# Binder substitutions at a loop-rich face of a YhcH/YjgK/YiaL family protein

The surface covered by the binder was made mostly of loops, with a lysine from each of two strands alongside them. It belonged to a YhcH/YjgK/YiaL family protein from an unclassified Prevotella, and the binder was a helical miniprotein of 94 residues. All structures and effects on binding described here were computed with a model, and none was measured.

Target sequence: MVIDTIENLEKYVSLNPLFKDVVEFIKSNRLDDLEVGKYAIKGADLFVNIQMAKCKSKDIALLETHKKMIDIQIPLSAPETYGYTPLCDLPEAEYNEEKDITKYAGEANTYVTCKPGEFAIFFPQDGHAPCISGEAEIKKAIFKVLA

Starting binder sequence: SPLALLSPEERARFRFAVQELIESPEYDRALELLRELARDESLSPAEILQRLEERFGPDLAQAVIVNYAGQQGGKFRATMEDTLAEAIRLIRQQ

This is the structural model for those sequences.
């Protein structure tokens, strides 16, 4: 898991060959101004979902992991809290290959908050519970990057 | 909280069920109605719960009450009516 300011995202481009394309997309677009939708950047290997995410309490939020894709999540309208539990601490659960997701019930080991202007990177080994907030919904960007 | 009274398996099923209901189109309308009714000081928690259940069914009413109370830092109670009373208190503080 990596959490930092958007200004520092370029310091992490050595971690994946497509992260430079994420940095360039953010430099070329105002994420706040993009309408809700899915935007292909490098075919199926790199895209961004702009969404109004429905928020939940810590008690309701599910942990999830992805096997194929890395998440770069960026709250746009309000702070977002993430639950975090490394995959080695998660029970076995059924992988949904079509959606590239495994979901887990339970409390996270820790909780961290990102505000607008910050990002969170979740690799396949990073169990995360997104969309924890007091808001009904938040606007956010979710980059999906081939691991 | 209501989650504290459940077995681990019951808590897991509850979390999954509420997650699915939050994503339903009706969730936002149920939340809007909850907030509207909570500001009417002439309504009791029991009357508000009844109206939510009649309009949206018991499962969606439960989901919106439990999730909203938790989002605002509220304490869950043993009954839905008491949990709703906590949610109403939190709405009125805004």
């Amino acid at each position: 898991m990596v959490i930092d300011t958007i200004e520092n995202l370029e310091k992490y481009v050595s971690l994946n060959p497509l992260f430079k394309d994420v940095v360039e997309f953010i430099k070329s677009n105002r994420l706040d101004d993009l309408e809700v939708g899915k935007y292909a950047i490098k075919g199926a290997d790199l895209f961004v979902n702009i969404q109004m995410a429905k928020c939940k309490s810590k008690d309701i939020a599910l942990l999830e992991t992805h096997k194929k894709m890395i998440d770069i999540q960026i709250p746009l309208s309000a702070p977002e809290t993430y639950g975090y539990t490394p995959l080695c601490d998660l029970p076995e659960a059924e992988y949904n290959e079509e959606k590239d997701i495994t979901k887990y019930a339970g409390e996270a080991n820790t909780y961290v908050t990102c505000k607008p202007g910050e990002f969170a990177i979740f690799f396949p080994q990073d169990g995360h519970a997104p969309c924890i907030s007091g808001e009904a919904e938040i606007k956010k960007a979710i980059f999906k990057v081939l691991a | 909280s209501p989650l504290a009274l459940l077995s681990p398996e019951e808590r897991a099923r509850f979390r999954f069920a509420v997650q699915e209901l939050i994503e339903s189109p009706e969730y936002d309308r149920a939340l809007e109605l909850l907030r509207e009714l909570a500001r009417d000081e002439s309504l009791s928690p029991a009357e508000i719960l009844q109206r939510l259940e009649e309009r949206f069914g018991p499962d969606l009413a439960q989901a919106v009450i439990v999730n909203y109370a938790g989002q605002q830092g509220g304490k869950f109670r043993a009954t839905m009516e008491d949990t709703l009373a906590e949610a109403i208190r939190l709405i009125r503080q805004q």

On the target, the site ran from K54 through L62 and also took in K103, A105, G106 and the loop from S133 to A136. The binder met it mainly with helices 1 and 4. Each variant was made from, and compared with, the best design so far, called the baseline.

## Q72Y and A87V

Binder Q72, in helix 4, only grazed target G134, and A87 in helix 5 had no stable contact. The model estimated that Q72Y with A87V greatly diminished binding.

Y72 lay against target G134 and hydrogen-bonded to its backbone, while V87 made no lasting contact. Elsewhere, binder Q19 lost its hydrogen bond to target K56, and binder R15 its packing against target G106. These changes do not readily explain so large a drop, and neither substitution was tested alone.

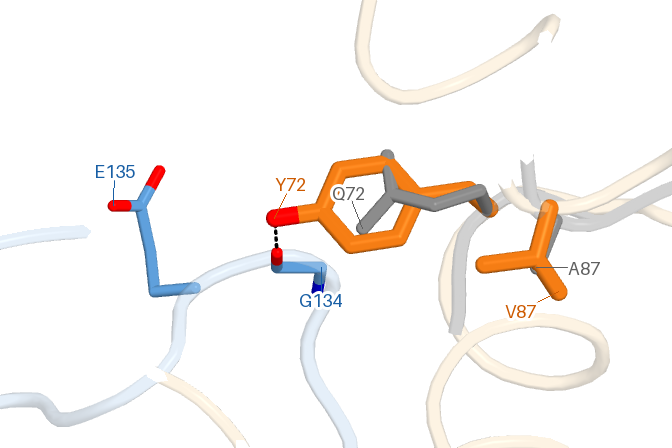
Q72Y and A87V are shown with target G134 and E135, with old side chains in gray, new ones in orange and target residues in blue. In every panel, a dashed line is a polar contact in that particular model; the discussion ignores those that don't recur across predictions.

## F16L

Binder F16, in helix 1, rested against target L62, K103 and A105. Predicted binding strength for the F16L variant was lower than for the baseline.

L16 only brushed target L62. Neighbouring binder R15 rearranged, gaining a salt bridge to target E107 but losing backbone hydrogen bonds to target K58 and A61. Leucine probably lacked the reach and broad face with which the ring covered this patch.

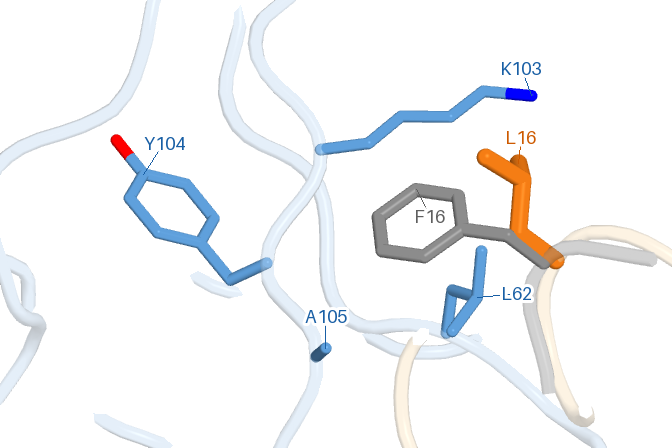
F16L is shown with target L62, K103, Y104 and A105.

## I22E and Y27R

Binder I22, in helix 1, lay against target K54 and hydrogen-bonded to it through the backbone. Y27 in helix 2 touched the same lysine lightly. Introduced together, I22E and Y27R were a large setback for predicted binding.

The model could not place this variant with confidence, so its contacts could not be read. Replacing two largely hydrophobic side chains with charged ones may have disturbed the packing around target K54 or within the binder.

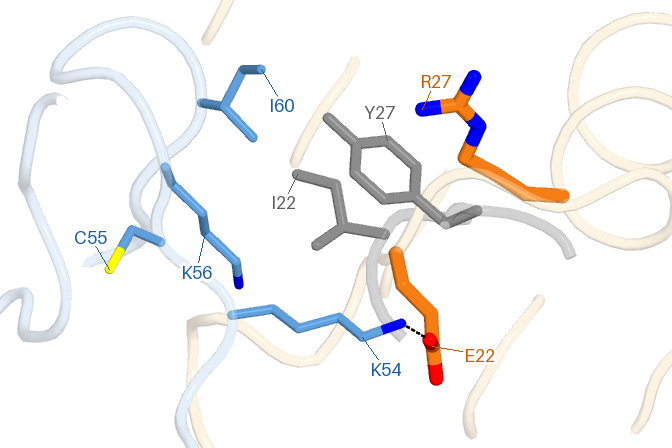
I22E and Y27R are shown with target K54, C55, K56 and I60.

## R15T and Q71H

Binder R15, in helix 1, hydrogen-bonded to the backbone of target K58, D59 and A61 and lay against D59, A105 and G106. Binder Q71, in helix 4, bonded to the backbone of target C55, S133 and E135 and rested on K56 and S57. With R15T and Q71H made, recognition of the target was expected to deteriorate sharply.

T15 only packed against target I60 and L62. H71 bonded to the backbone of target C55 and K56, but no longer to S133 or E135. Both positions gave up backbone hydrogen bonds, so either could have caused the loss.

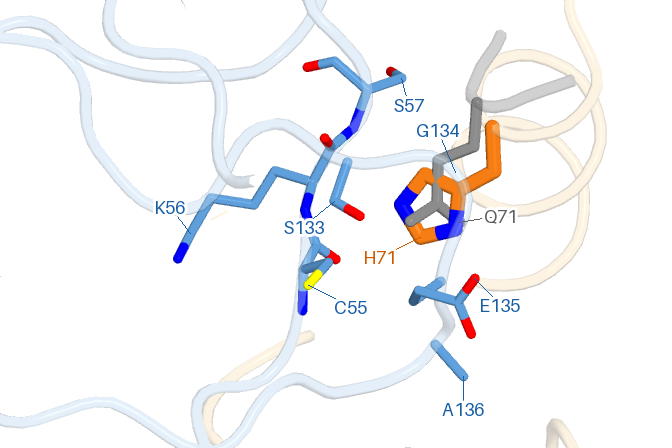
Q71H is shown with target C55, K56, S57 and S133 through A136.

## G70H

Binder G70, in helix 4, made only glancing contact with target S57. The model estimated that G70H left binding about the same.

H70 packed against target D59 and hydrogen-bonded to it. However, binder Q19 lost its bond to target K56 and binder N67 its packing against target I60, so gains and losses may have cancelled. The starting design remained the baseline.

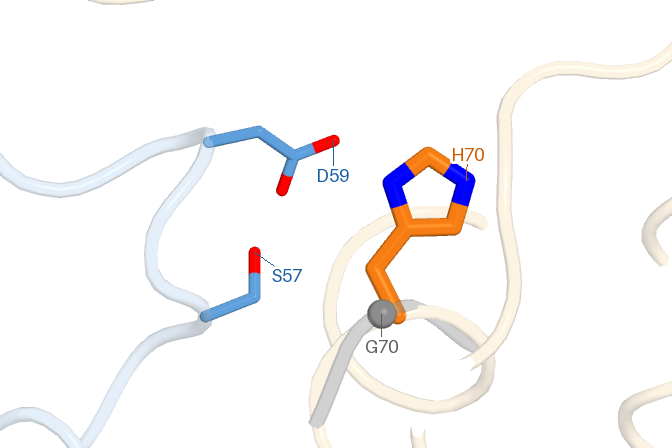
G70H is shown with target S57 and D59.

## R15K and Q72H

Binder R15 bonded to the target backbone at K58, D59 and A61, while binder Q72 scarcely reached target G134. Predicted binding strength for the R15K and Q72H variant was higher than for the baseline, and both substitutions were carried forward.

K15 lay along target L62 and A105 and hydrogen-bonded to the A105 backbone. H72 packed against target G134 and bonded to its backbone. Lysine's flexible chain and charged tip plausibly suited a nonpolar patch edged by exposed backbone. The credit cannot be divided, however, and Y72 had made the same kinds of contact as H72 in a variant that fared badly.

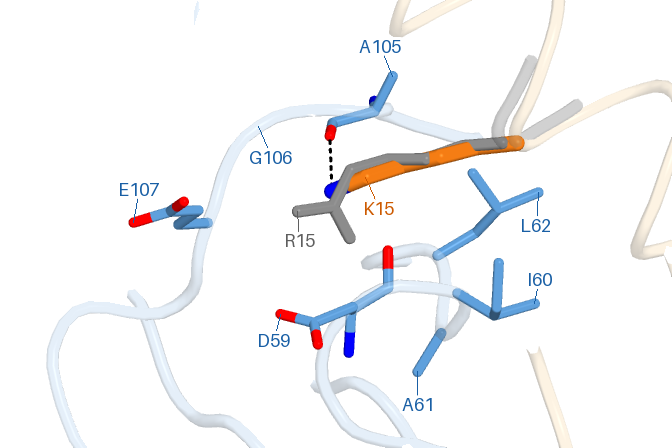
R15K is shown with target D59 through L62 and A105 through E107.

## F76Y

Binder F76, in a loop, had no stable target contact in the new baseline. Introduced into this binder, F76Y was a roughly neutral change for predicted binding and was not kept.

Y76 packed against target D59 and hydrogen-bonded to it. As with H70, reaching this aspartate brought no clear gain, perhaps because water already satisfies such a carboxylate well.

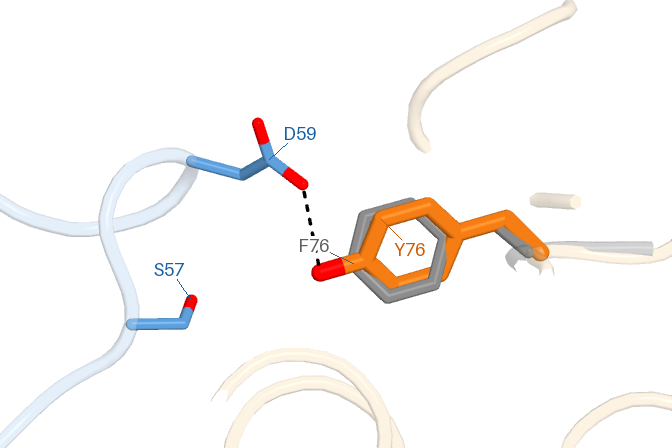
F76Y is shown with target S57 and D59.

## A46E and Q71A

Binder A46, in helix 3, had no steady contact, whereas binder Q71 linked the backbone of target C55 to that of S133 and E135. With A46E and Q71A made, recognition was expected to deteriorate severely.

E46 also made no steady contact, and A71 retained only packing against target S57. Losing the amide that bridged two target loops is the likelier cause, although an effect of E46 on the binder's fold cannot be excluded.

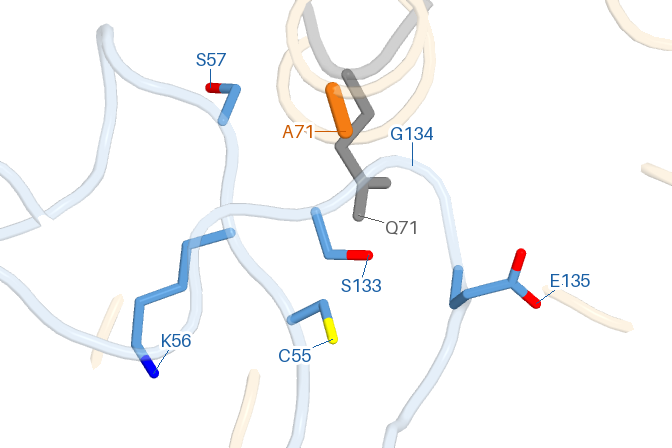
Q71A is shown with target C55, K56, S57, S133, G134 and E135.

## Q19I

Binder Q19, in helix 1, hydrogen-bonded to target K56 and lay against K56 and L62. The model estimated that Q19I made little difference to binding, and the baseline stayed.

I19 packed against target K56, I60 and L62, while binder Q71 lost its bond to target C55. Added nonpolar contact may have offset the lost hydrogen bonds.

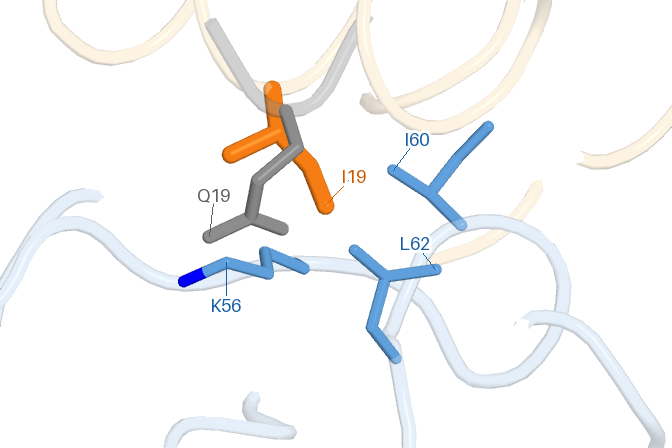
Q19I is shown with target K56, I60 and L62.

## F14V

Binder F14, in helix 1, touched target I60 only lightly in this baseline. Predicted binding strength for the F14V variant fell below that of the baseline.

V14 had no steady target contact. So small a contact change hardly explains the result. The ring may also have supported the binder's own packing, and valine is less favourable in a helix.

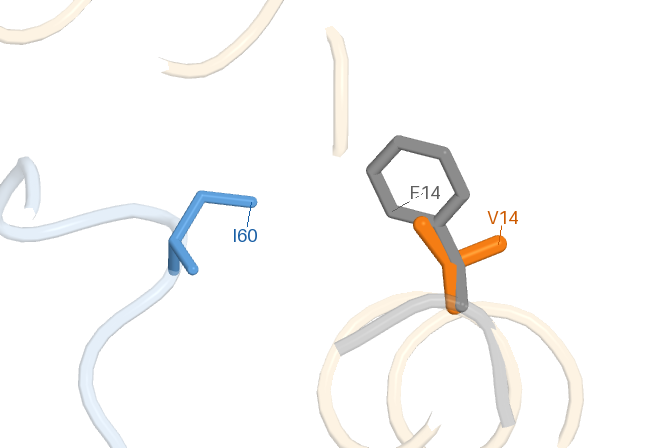
F14V is shown with target I60.

## F16I and E23T

Binder F16 covered target L62, K103 and A105, and E23, also in helix 1, grazed target K54 and K56. Introduced together, F16I and E23T were a setback for predicted binding.

I16 merely brushed target L62, T23 grazed target K54, and binder K15 lost its packing against target A105. The resemblance to F16L suggests that losing the ring was again costly, though E23T may have contributed.

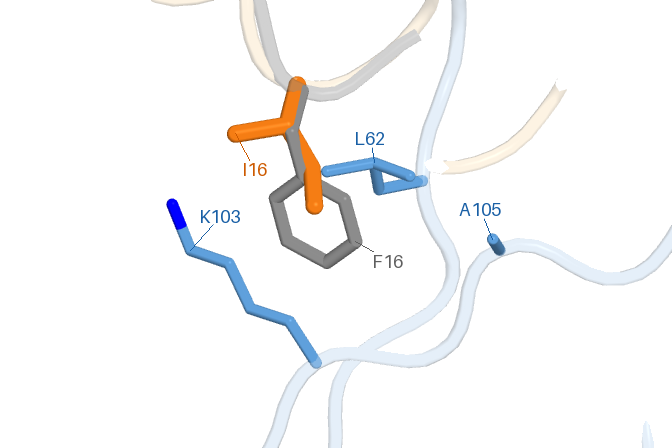
F16I is shown with target L62, K103 and A105.

## E23D and D28R

Binder E23 lay at the fringe of target K54 and K56, and binder D28, in helix 2, formed a salt bridge with K54. With E23D and D28R made, recognition was expected to deteriorate markedly.

Neither new residue held a stable contact, the binder shifted on the target, and binder Q71 lost its bond to target C55. Putting a positive charge where an acid had paired with lysine is the most plausible cause, but D28R was not tested alone.

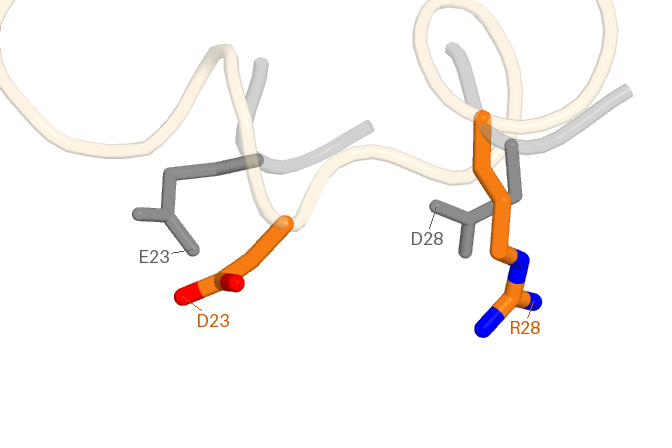
E23D and D28R are shown with the old binder laid onto the new pose and no target residue close enough to be drawn.

## A12K

Binder A12, in helix 1, just reached target A105. The model estimated that A12K left binding essentially unchanged, and it was not adopted.

K12 packed against target A105 without forming a hydrogen bond or salt bridge. This position apparently had room for a longer side chain but little to gain from this one.

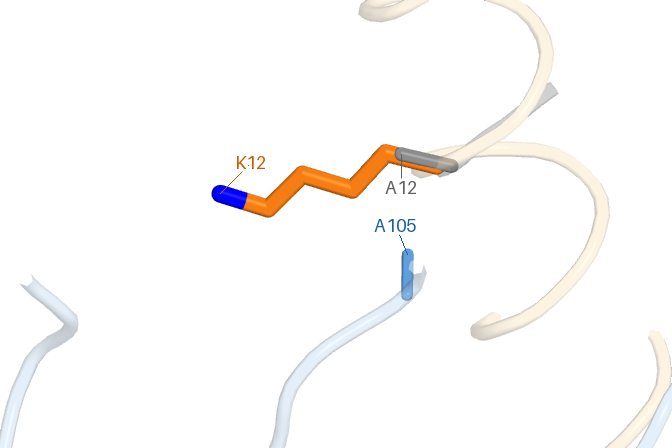
A12K is shown with target A105.

## E23G and Q71F

Binder E23 made only marginal contact with target K54 and K56, while binder Q71 bonded to the backbone of target C55, S133 and E135. Predicted binding strength for the E23G and Q71F variant was far below that of the baseline.

G23 had no steady contact. F71 packed against target S57, I132, S133 and G134, but its ring could form none of the amide's hydrogen bonds, and binder H72 lost its hold on target G134. Bulk probably could not replace polar pairing here, although glycine may also have weakened helix 1.

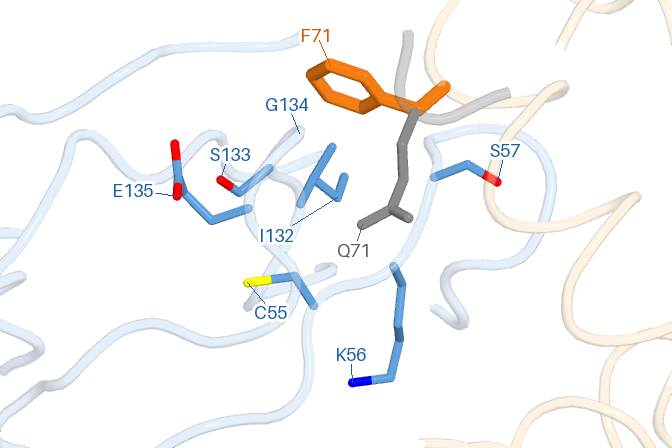
Q71F is shown with target C55, K56, S57 and I132 through E135.

## K15P and V66T

Binder K15 lay along target L62 and A105 and bonded to the A105 backbone. Binder V66, in helix 4, grazed target I60. Introduced together, K15P and V66T set predicted binding back.

P15 packed against target I60 and L62 with no hydrogen bond, much as T15 had, and T66 made no stable contact. Lost reach and proline's strain on a helix are both plausible reasons, and a contribution from V66T remains possible.

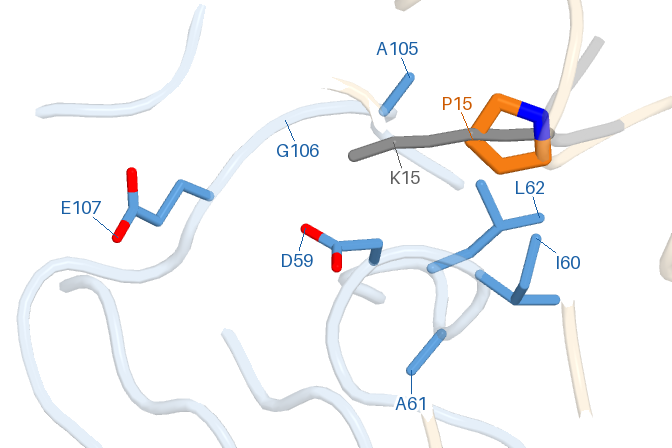
K15P is shown with target D59 through L62 and A105 through E107.

## Q19N

Binder Q19 rested on target K56 and L62 and hydrogen-bonded to K56. With Q19N made, recognition was expected to improve, and this variant became the baseline.

N19 kept those contacts and added a hydrogen bond to the backbone of target I60. Q19 had formed that bond too in the F76Y variant and in the F16I and E23T variant, without an overall gain. The benefit may therefore have come from the shorter side chain holding its amide in place with less flexibility to lose.

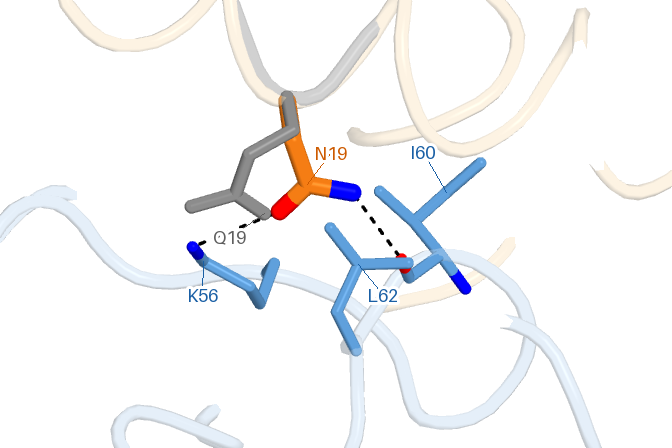
Q19N is shown with target K56, I60 and L62.

## I22R and E23R

Binder I22 lay against target K54, and binder E23 sat at the edge of target K54 and K56. The model estimated that I22R with E23R greatly diminished binding.

No reliable placement emerged for this variant. Arginines beside the target's lysines would be expected to repel them. Loss of the isoleucine, shared with the other variant that could not be placed, may also have mattered.

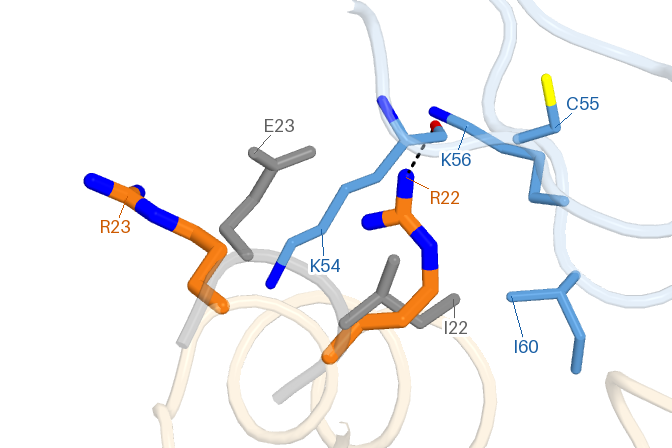
I22R and E23R are shown with target K54, C55, K56 and I60.

## The final design

The best design carried R15K, Q19N and Q72H. It was predicted to bind better than the starting binder, and its interface was modelled with confidence.

Final binder sequence: SPLALLSPEERARFKFAVNELIESPEYDRALELLRELARDESLSPAEILQRLEERFGPDLAQAVIVNYAGQHGGKFRATMEDTLAEAIRLIRQQ

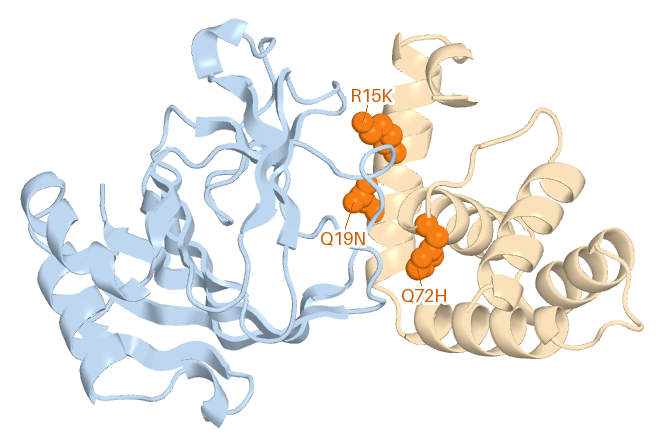
The whole final complex is shown with the target in pale blue, the binder in pale orange and the side chains that differ from the start as orange spheres.

## What the predictions favor at this surface

The predictions favored polar side chains able to pair with the target's loop backbone. In the final design, binder Q71 bonded to target S133 and E135, and binder N67, which was never varied, to target C55 and S57. Every variant replacing Q71 fared far worse, although each carried a second substitution. Asparagine was the best residue tried at binder position 19, between target K56, I60 and L62. Binder K15 and H72, reaching target A105 and G134, were favored as a pair.

The clearest nonpolar preferences were for phenylalanine at binder position 16, over target L62 and K103, and at position 14, where the reason was less evident. Around target K54, the results supported keeping the binder's hydrophobic I22 and acidic D28.

The predictions argued against positive charge facing target K54 and K56, smaller aliphatic replacements for those phenylalanines, and short side chains or proline at binder position 15. Extra contacts to target D59 from binder position 70 or 76, or to target A105 from position 12, brought no clear predicted gain.